# Designing an antibody against a putative integron gene cassette protein

The target is a putative integron gene cassette protein from bacteria, or possibly one domain of it. The site combines a helical stretch, bearing acidic and hydrophobic side chains, with neighbouring loops and strands.

Target sequence: MTKLTTRDSNGHDVRIGDSIRVLSLDMDAFDFLQENERNDIESMIDEVFEVEDTYKSGTAKITKSLNRGRGRSETHTITLLPMQFQLVQSTLAGV

Starting antibody Fv: VH: QVQLVQSGAEVKKPGSSVKVSCKASGGDDILPQYSWVRQAPGQGLEWMGGINLQMARTNYAQKFQGRVTITADESSAYMELSSLRSEDTAVYYCATWEQSEGKRGTDYWGQGTLVTVSS VL: DIQMTQSPSTLSASVGDRVTITCRASQNVKIKLAWYQQKPGKAPNLLIYKGSKQVTGVPSRFSGSGSGTEFTLTISSLQPDDLATYYCQQLRFYYTFGQGTKVEVK

Backbone model:
Amino acid sequence: MTKLTTRDSNGHDVRIGDSIRVLSLDMDAFDFLQENERNDIESMIDEVFEVEDTYKSGTAKITKSLNRGRGRSETHTITLLPMQFQLVQSTLAGV
Amino acid sequence: QVQLVQSGAEVKKPGSSVKVSCKASGGDDILPQYSWVRQAPGQGLEWMGGINLQMARTNYAQKFQGRVTITADESSAYMELSSLRSEDTAVYYCATWEQSEGKRGTDYWGQGTLVTVSS
Amino acid sequence: DIQMTQSPSTLSASVGDRVTITCRASQNVKIKLAWYQQKPGKAPNLLIYKGSKQVTGVPSRFSGSGSGTEFTLTISSLQPDDLATYYCQQLRFYYTFGQGTKVEVK
């Protein structure tokens, strides 16, 4: 019955399929990564992503895909806290 | 204000395993990572490992690699230590840092769980 | 793993003394170093993070300095309540602790 909806940094409802902008990341939480992976994660700041999942804890899941050339690609999936993202476009806004 | 509440004390025989739970409550959201730290009687703090919740990735101190398994769900973290020996007798802490202020050392600690390993 | 070496292992000082504890990392940890106070029977408390930043509510007599591989915790005027063991922890890779410094107040 209850939909898995979270809220962004401004308190706006966010759900699966919405577009959000990453406002901030706690980059020290990613210090265990190799430098190139850490840079990939940091590059998500200020970019817009589609919400893949939401959790009752209030977090939202996104993925960045990167083309590394020579047919290689890398993906990075992270879970964001409400204060780390802002709604850009709701799936409920269009028809 | 995050609170971390750990499972109760345990008495174990050598060669067995123990699993300690750590439930987070209060504060704003899911904690970005948990650490597990132990302290043998009269000894110093020893970092065992942790889990980054944003990527669901674990890191283990080399000493415990192969004997420790750390897992988590949305509100709790778990640490399992296998092949127990008497020198594993210690208080086991879960710990995390404050979400709302970004990175600071480990500033929220559970109450500790005494694990006693004896024949 | 990064090894953290504290010195001294124990010290005894009088109320009002300036106390200095050092922590050496086997590798560069940038400023990713925290200091903790632990009183008997209690979980540790964070005092200093990022090498020098004081946690809100921690008495101003506690200060931290250093970067890279060498760090210092200073208690400018030791008080009876400062009887405790102090630990450094690096937070760059695998988050190892120093072995601790027990501070006794005369």
């Amino acid at each position: 019955m209850t939909k898995l909806t979270t809220r962004d940094s401004n308190g706006h409802d966010v759900r699966i399929g919405d577009s959000i902008r990453v406002l901030s990341l706690d980059m020290d939480a990613f210090d265990f990564l190799q430098e190139n992976e850490r840079n990939d994660i940091e590059s998500m700041i200020d970019e817009v992503f589609e919400v893949e999942d939401t959790y009752k804890s209030g977090t939202a899941k996104i993925t960045k895909s990167l083309n590394r050339g020579r047919g290689r690609s890398e993906t990075h999936t992270i879970t964001l806290l409400p204060m780390q993202f802002q709604l850009v476009q709701s799936t409920l806004a269009g028809v | 204000q995050v609170q971390l509440v750990q499972s109760g004390a345990e008495v174990k025989k050598p060669g067995s395993s123990v699993k300690v739970s750590c439930k987070a409550s209060g504060g704003d959201d899911i904690l970005p990572q948990y650490s597990w730290v132990r302290q043998a009687p009269g000894q110093g703090l020893e970092w065992m490992g942790g889990i980054n919740l944003q990527m669901a990735r674990t890191n283990y101190a080399q000493k415990f690699q192969g004997r420790v398994t750390i897992t988590a769900d949305e509100s709790s973290a778990y640490m399992e230590l296998s092949s127990l020996r008497s020198e594993d007798t210690a208080v086991y802490y879960c710990a995390t840092w404050e979400q709302s202020e970004g990175k600071r050392g480990t500033d929220y600690w559970g109450q500790g769980t005494l694990v006693t390993v004896s024949s | 793993d990064i090894q953290m070496t504290q010195s001294p292992s124990t010290l005894s000082a009088s109320v009002g003394d300036r106390v200095t504890i050092t922590c050496r990392a086997s590798q560069n940890v940038k400023i990713k170093l925290a200091w903790y106070q632990q009183k008997p029977g209690k979980a540790p408390n964070l005092l200093i993070y990022k090498g020098s930043k004081q946690v809100t509510g921690v008495p101003s007599r506690f200060s931290g300095s250093g970067s890279g591989t060498e760090f210092t915790l200073t208690i400018s005027s030791l008080q009876p309540d400062d009887l405790a063991t102090y630990y450094c922890q690096q937070l760059r890779f695998y988050y190892t602790f120093g072995q601790g410094t027990k501070v006794e107040v005369k």

H: and L: mark the binder's heavy and light chains, each numbered sequentially, and residues without a prefix belong to the target. All structures and binding changes are computed, not measured, and reflect how a structure prediction model rates each variant's interface.

Each design modifies the incumbent, the best design so far.

## Design 1

Q: H:Trp97 rests against Ala29, while H:Ser100 has no stable contact. What happens with arginine in place of H:Trp97 and isoleucine in place of H:Ser100, both in CDR-H3?

A: Predicted affinity rises, and both replacements are kept. Neither new residue holds a steady contact, but H:Tyr95's light-chain namesake, L:Tyr95, gains a hydrogen bond to the Phe32 backbone. The benefit may be indirect, and neither replacement can claim it alone.

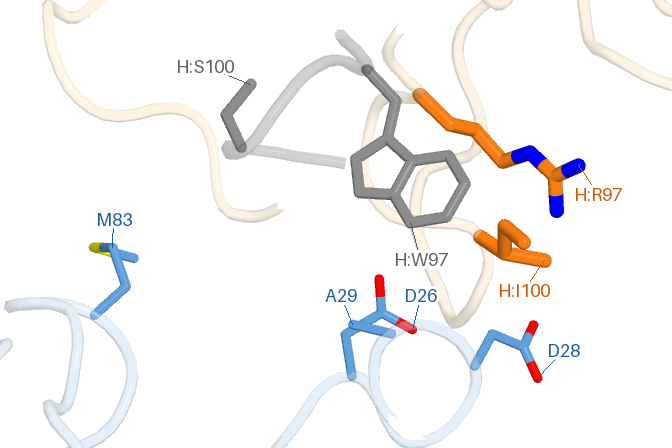
Arginine at H:97 and isoleucine at H:100 with Asp26, Asp28, Ala29 and Met83, showing old side chains in gray, new ones in orange and target residues in blue. Only one of the repeated predictions is pictured each time, with dashes for its possible hydrogen bonds; the description keeps to bonds found in a majority of the models.

## Design 2

Q: In CDR-H2, H:Arg57 lies against Phe32 and forms a salt bridge with Glu37. What does methionine in place of H:Arg57 do?

A: The design is much less likely to bind, by the model, and the incumbent stays. No reliable pose emerges. Methionine is long but uncharged, suggesting that the charge matters.

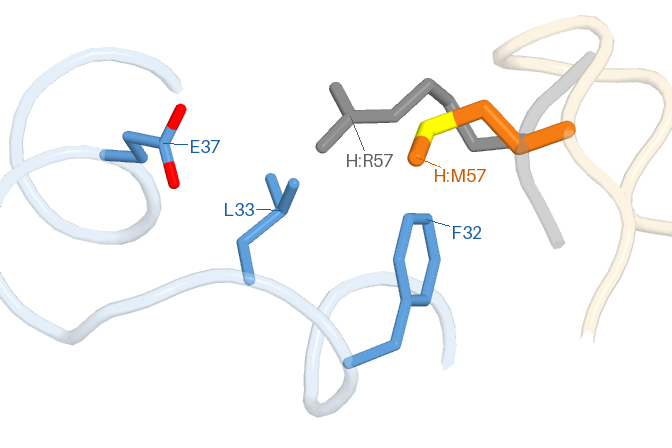
Methionine at H:57 with Phe32, Leu33 and Glu37.

## Design 3

Q: H:Gln99 grazes Asp26, H:Glu101 has no lasting contact, and L:Lys32 pairs with Asp31 near the like-charged Arg38. What about tyrosine in place of H:Gln99, leucine in place of H:Glu101 and histidine in place of L:Lys32?

A: The modelled interaction gets weaker, so none is kept. The new residues only brush Asp26, Met83 and Arg38, respectively. Losing the Asp31 salt bridge is one plausible cause.

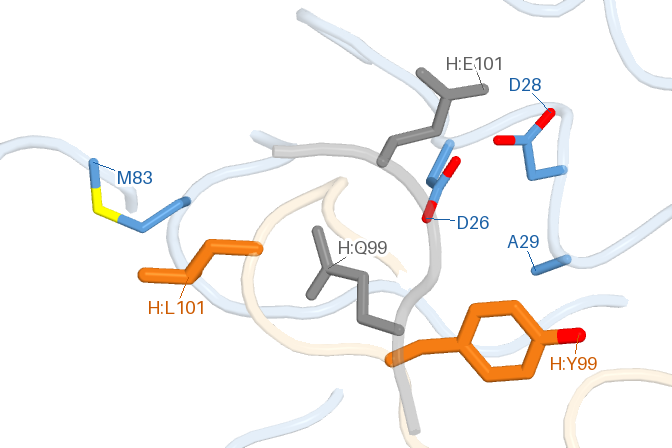
Tyrosine at H:99 and leucine at H:101 with Asp26, Asp28, Ala29 and Met83, the old binder overlaid on the new pose.

## Design 4

Q: L:Phe93, in CDR-L3, makes no steady contact. How does glycine in place of L:Phe93 fare?

A: Predicted affinity is higher, and glycine joins the incumbent. It has no steady contact either, so contacts do not explain the gain. Less bulk or a more flexible backbone may help the loop settle.

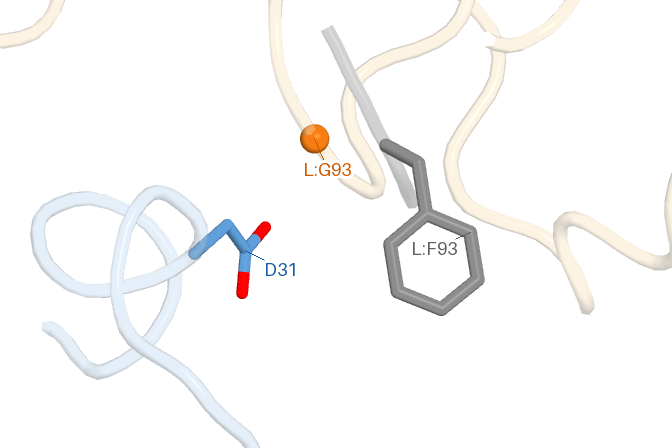
Glycine at L:93 with Asp31.

## Design 5

Q: H:Gln33, in CDR-H1, sits against Ala29. What follows from valine in place of H:Gln33?

A: The modelled interaction gets stronger, and valine is carried forward. It still meets Ala29, while H:Met55 loses contact with Ile41. A compact nonpolar side chain probably suits alanine's methyl group.

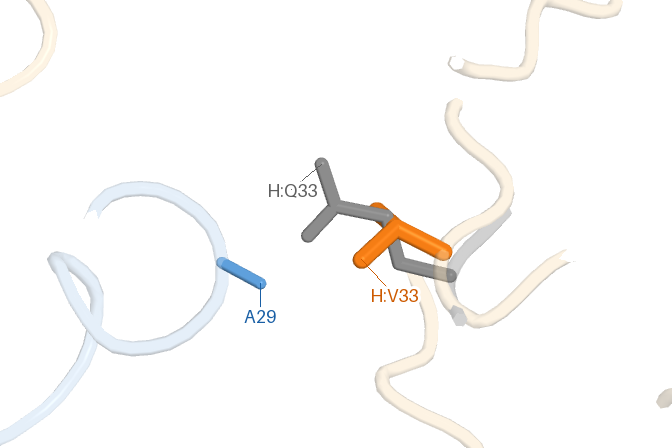
Valine at H:33 with Ala29.

## Design 6

Q: With H:Val33 now against Ala29, what does phenylalanine in place of H:Val33 do?

A: Predicted affinity falls, so valine stays. The ring makes only glancing contact with Ala29, suggesting that size matters here as well as hydrophobicity.

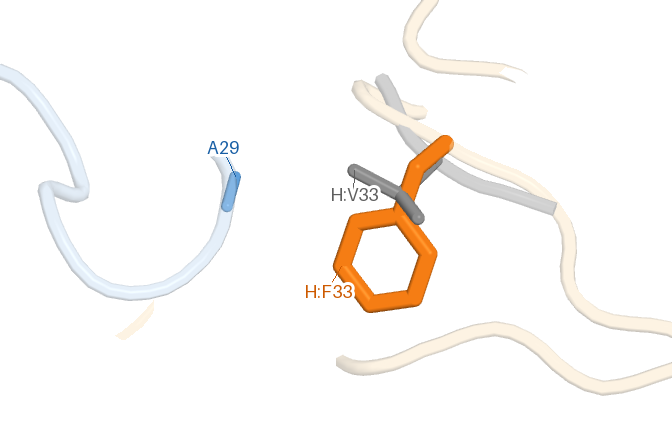
Phenylalanine at H:33 with Ala29.

## Design 7

Q: H:Gln54 touches Phe30 and hydrogen-bonds to Gln84 and the Thr79 backbone. H:Arg57 engages Phe32 and Glu37, while H:Gln99 meets Asp26 and Leu81 and hydrogen-bonds to Gln84. What comes of asparagine in place of H:Gln54, phenylalanine in place of H:Arg57 and methionine in place of H:Gln99?

A: Predicted affinity falls sharply, and the incumbent stands. The model cannot place the binder with confidence. All three replacements disturb polar contacts, so any could contribute.

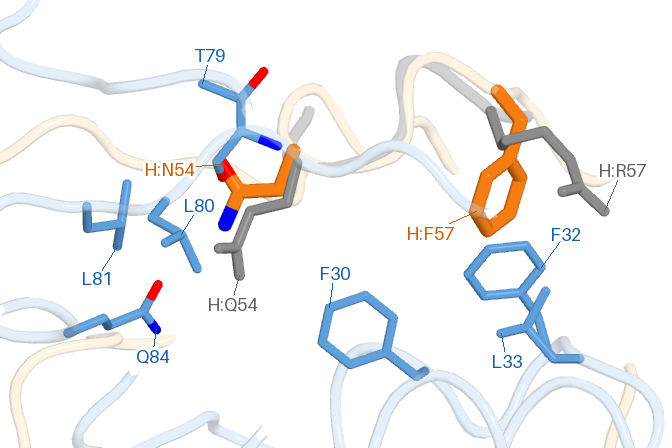
Asparagine at H:54 and phenylalanine at H:57, overlaid on the incumbent's pose, with target residues including Phe30, Phe32, Thr79 and Gln84.

## Design 8

Q: H:Asn52 hydrogen-bonds to the Ala29 backbone and touches Phe32, H:Met55 lies against Phe30 and Leu33, and L:Tyr94 has no stable contact. What about valine in place of H:Asn52, threonine in place of H:Met55 and alanine in place of L:Tyr94?

A: Predicted affinity rises sharply, and all three are kept. H:Val52 nestles among Phe30, Phe32 and Leu33, H:Thr55 meets Phe30 and Ile78, and L:Ala94 forms a backbone-to-backbone hydrogen bond with Phe32. Phe32 also trades its contact with H:Arg57 for H:Val33 and H:Trp47, while H:Gln54 exchanges Phe30 for Ile78. Together, the compact residues may let the hydrophobic patch fit more snugly, though their separate shares are unknown.

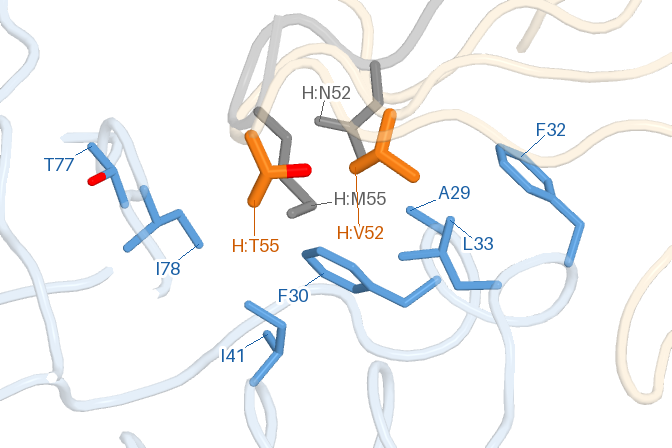
Valine at H:52 and threonine at H:55 with target residues including Phe30, Phe32, Leu33 and Ile78.

## Design 9

Q: H:Thr58, in CDR-H2, only skims Leu33. What happens with valine in place of H:Thr58?

A: Predicted affinity is about the same, and the incumbent remains. The similarly shaped valine also skims Leu33, so the hydroxyl seems to matter little.

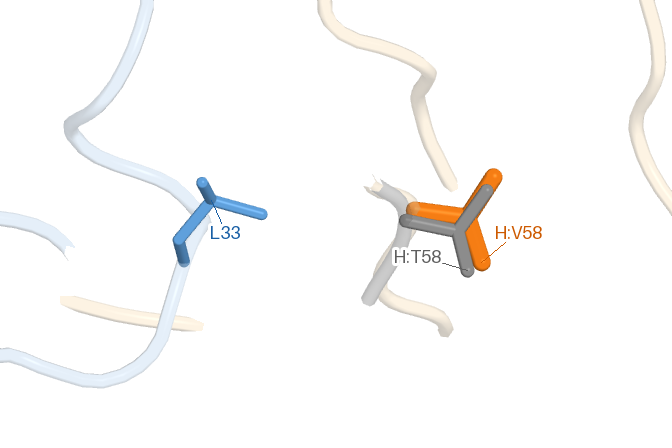
Valine at H:58 with Leu33.

## Design 10

Q: H:Gln54 touches Ile78 and hydrogen-bonds to Thr79 and Gln84, while L:Arg92 forms a salt bridge with Glu35. How do asparagine in place of H:Gln54 and tryptophan in place of L:Arg92 fare?

A: The modelled interaction gets much weaker, and both are dropped. The pose shifts, leaving H:Asn54 without steady contact and L:Trp92 grazing Asp31 and Arg38. H:Thr55 moves from Phe30 and Ile78 to His76 and Thr77. Asparagine may be too short for glutamine's hydrogen bonds, but the lost salt bridge could also be responsible.

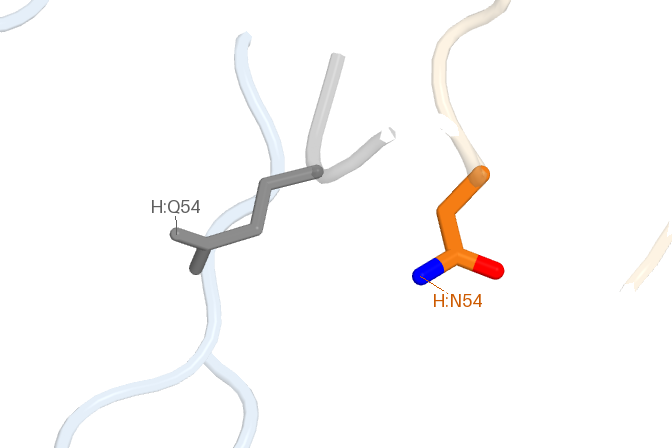
Asparagine at H:54, the old binder overlaid on the new pose, with no target residue near enough to draw.

## Design 11

Q: H:Thr55 rests on Phe30 and Ile78, and L:Leu91 brushes Asp31. What follows from serine in place of H:Thr55 and tyrosine in place of L:Leu91?

A: Predicted affinity is lower, so neither is kept. L:Tyr91 presses against Asp31, but H:Ser55 only skims Phe30, Thr77 and Ile78, and a salt bridge from L:Lys30 to Glu35 disappears. Threonine's methyl group may supply useful packing, or tyrosine may unsettle the light chain.

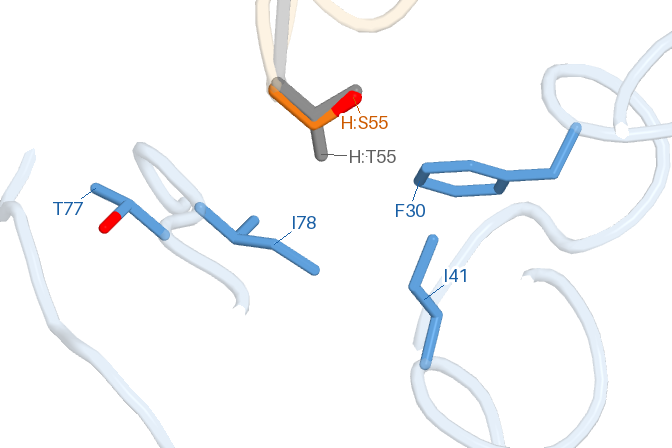
Serine at H:55 with Phe30, Ile41, Thr77 and Ile78.

## Design 12

Q: H:Ile51 lightly touches Phe32, and L:Ala94 bonds to that residue backbone to backbone. What about tyrosine in place of H:Ile51 and tyrosine in place of L:Ala94?

A: By the model, this design is less likely to bind, and the incumbent holds. H:Tyr51 still grazes Phe32, while L:Tyr94 loses the backbone bond and merely brushes Gln34. A backbone bond between L:Gly93 and Asp31 also goes, as does the L:Lys30 salt bridge. Bulk at L:94 may keep the loop from approaching closely.

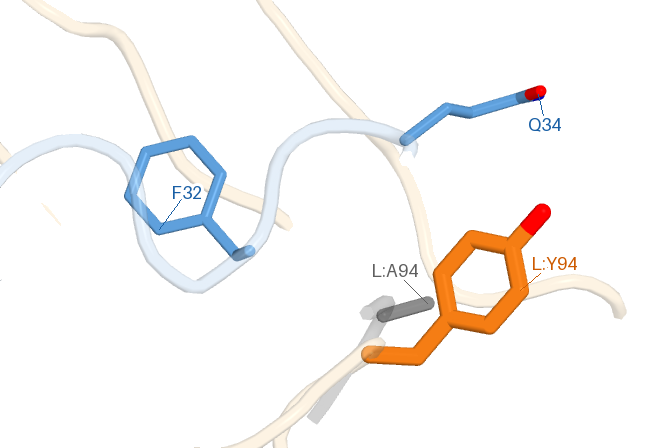
Tyrosine at L:94 with Phe32 and Gln34.

## Design 13

Q: L:Gly93 shares a backbone hydrogen bond with Asp31, and L:Tyr95 lies against Asp31 and Phe32. What do leucine in place of L:Gly93 and glutamine in place of L:Tyr95 do?

A: Predicted affinity is far lower, and both are discarded. L:Leu93 loses the bond and just reaches Phe32, while L:Gln95 retains only Phe32. Glu35 loses its salt bridges to L:Lys30 and L:Arg92. Added bulk, the missing ring or both may displace CDR-L3.

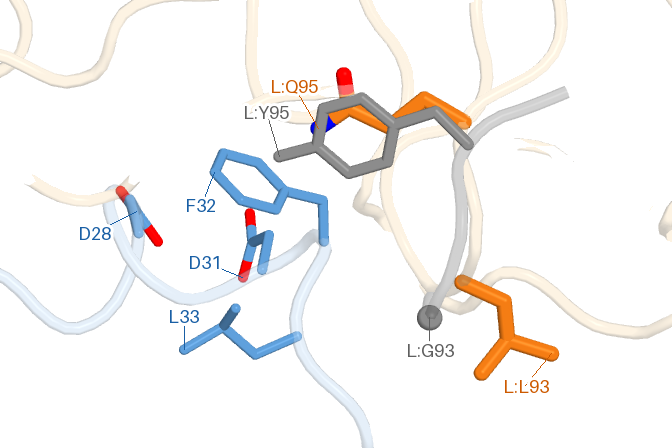
Leucine at L:93 and glutamine at L:95 with Asp28, Asp31, Phe32 and Leu33.

## Design 14

Q: H:Gly50 grazes Phe32, while salt bridges link H:Arg97 to Asp26 and L:Arg92 to Glu35. What happens with tyrosine in place of H:Gly50, glutamate in place of H:Arg97 and tyrosine in place of L:Arg92?

A: The modelled interaction gets far weaker, leaving the incumbent in place. The binder adopts a different pose, where H:Tyr50 brushes Phe32 and the other two lack stable contacts. Trading positive charges for neutral and negative ones probably suits this acidic surface poorly, though crowding at H:50 could contribute.

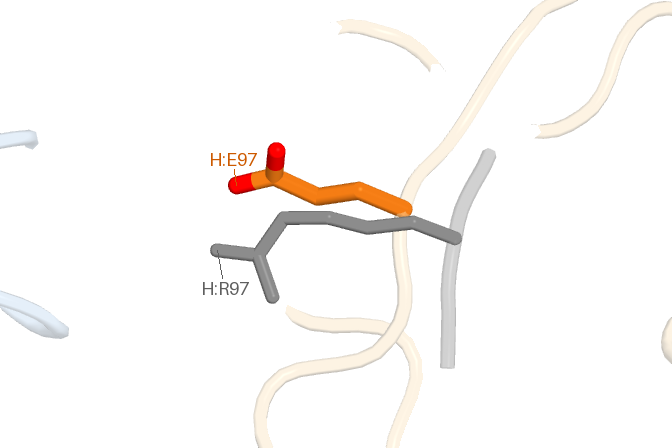
Glutamate at H:97, the old binder overlaid on the new pose, with no target residue near enough to draw.

## Design 15

Q: Asp31 forms a salt bridge with L:Lys32 and a backbone bond with L:Gly93. How do tyrosine in place of L:Lys32 and valine in place of L:Gly93 fare?

A: Predicted affinity falls steeply, and neither is kept. L:Tyr32 has no steady contact, and L:Val93 only skims Asp31 through Gln34, plus Arg38. Salt bridges from L:Lys30 to Glu35 and L:Lys50 to Asp28 also vanish. Losing both holds on Asp31 plausibly loosens the light chain's fit.

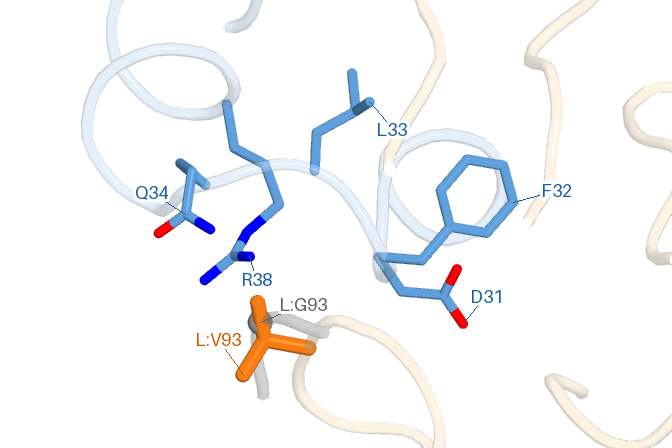
Valine at L:93 with Asp31, Phe32, Leu33, Gln34 and Arg38.

## Design 16

Q: H:Arg57 touches Leu33 and pairs with Glu37, while H:Gln99 rests against Asp26 and Leu81. What comes of lysine in place of H:Arg57 and valine in place of H:Gln99?

A: The modelled interaction is essentially unchanged, so the incumbent stays. H:Lys57 preserves the salt bridge and the Leu33 contact, reaches Ile41 and hydrogen-bonds to His76. H:Val99 only grazes Asp26. Lysine seems an adequate substitute, although a gain and a loss could be cancelling.

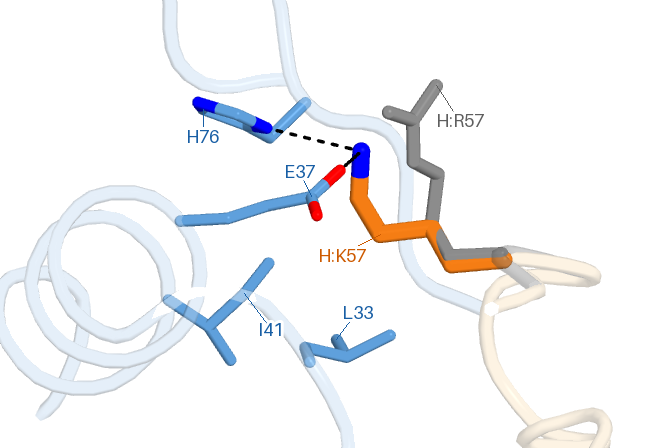
Lysine at H:57 with Leu33, Glu37, Ile41 and His76.

## What this target wants

Design 8 is the best overall, with a confidently modelled interface and far higher predicted affinity than the start. It carries H:Val33, H:Val52, H:Thr55, H:Arg97, H:Ile100, L:Gly93 and L:Ala94, accumulated from designs 1, 4, 5 and 8.

Its sequence: VH: QVQLVQSGAEVKKPGSSVKVSCKASGGDDILPVYSWVRQAPGQGLEWMGGIVLQTARTNYAQKFQGRVTITADESSAYMELSSLRSEDTAVYYCATREQIEGKRGTDYWGQGTLVTVSS VL: DIQMTQSPSTLSASVGDRVTITCRASQNVKIKLAWYQQKPGKAPNLLIYKGSKQVTGVPSRFSGSGSGTEFTLTISSLQPDDLATYYCQQLRGAYTFGQGTKVEVK

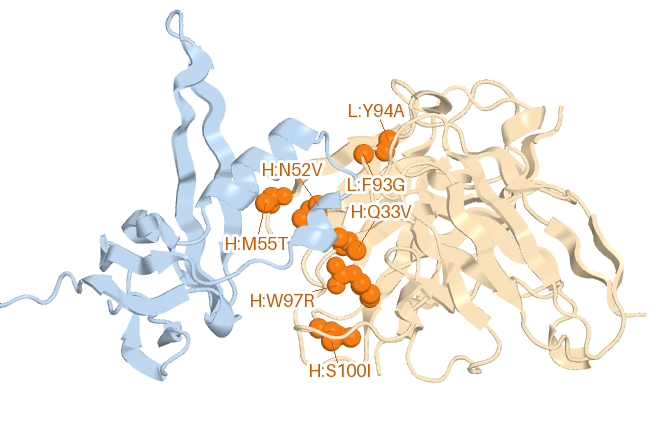
The whole final complex, with the target pale blue, the binder pale orange and side chains that differ from the start as orange spheres.

The predictions favor compact side chains against the hydrophobic patch of Ala29, Phe30, Phe32, Leu33 and Ile78: valine at H:33 and H:52, and threonine at H:55. The rings of H:Trp47 and L:Tyr95 add packing around Phe32, while glutamine at H:54 supplies hydrogen bonds to Thr79 and Gln84.

Around that patch, they favor positive charges facing the target's acids: arginine or lysine at H:57 for Glu37, H:Arg97 for Asp26, L:Lys50 for Asp28, L:Lys32 for Asp31, and L:Lys30 and L:Arg92 for Glu35. They also favor small residues at L:93 and L:94, where the binder's backbone meets that of Asp31 and Phe32.

By the model, the things to avoid are removing those charges, shortening H:Gln54 or H:Thr55, and adding bulk at H:33, L:93 or L:94. Single replacements support this advice at H:33, H:57 and L:93, while the rest is inferred from combined replacements and modelled contacts.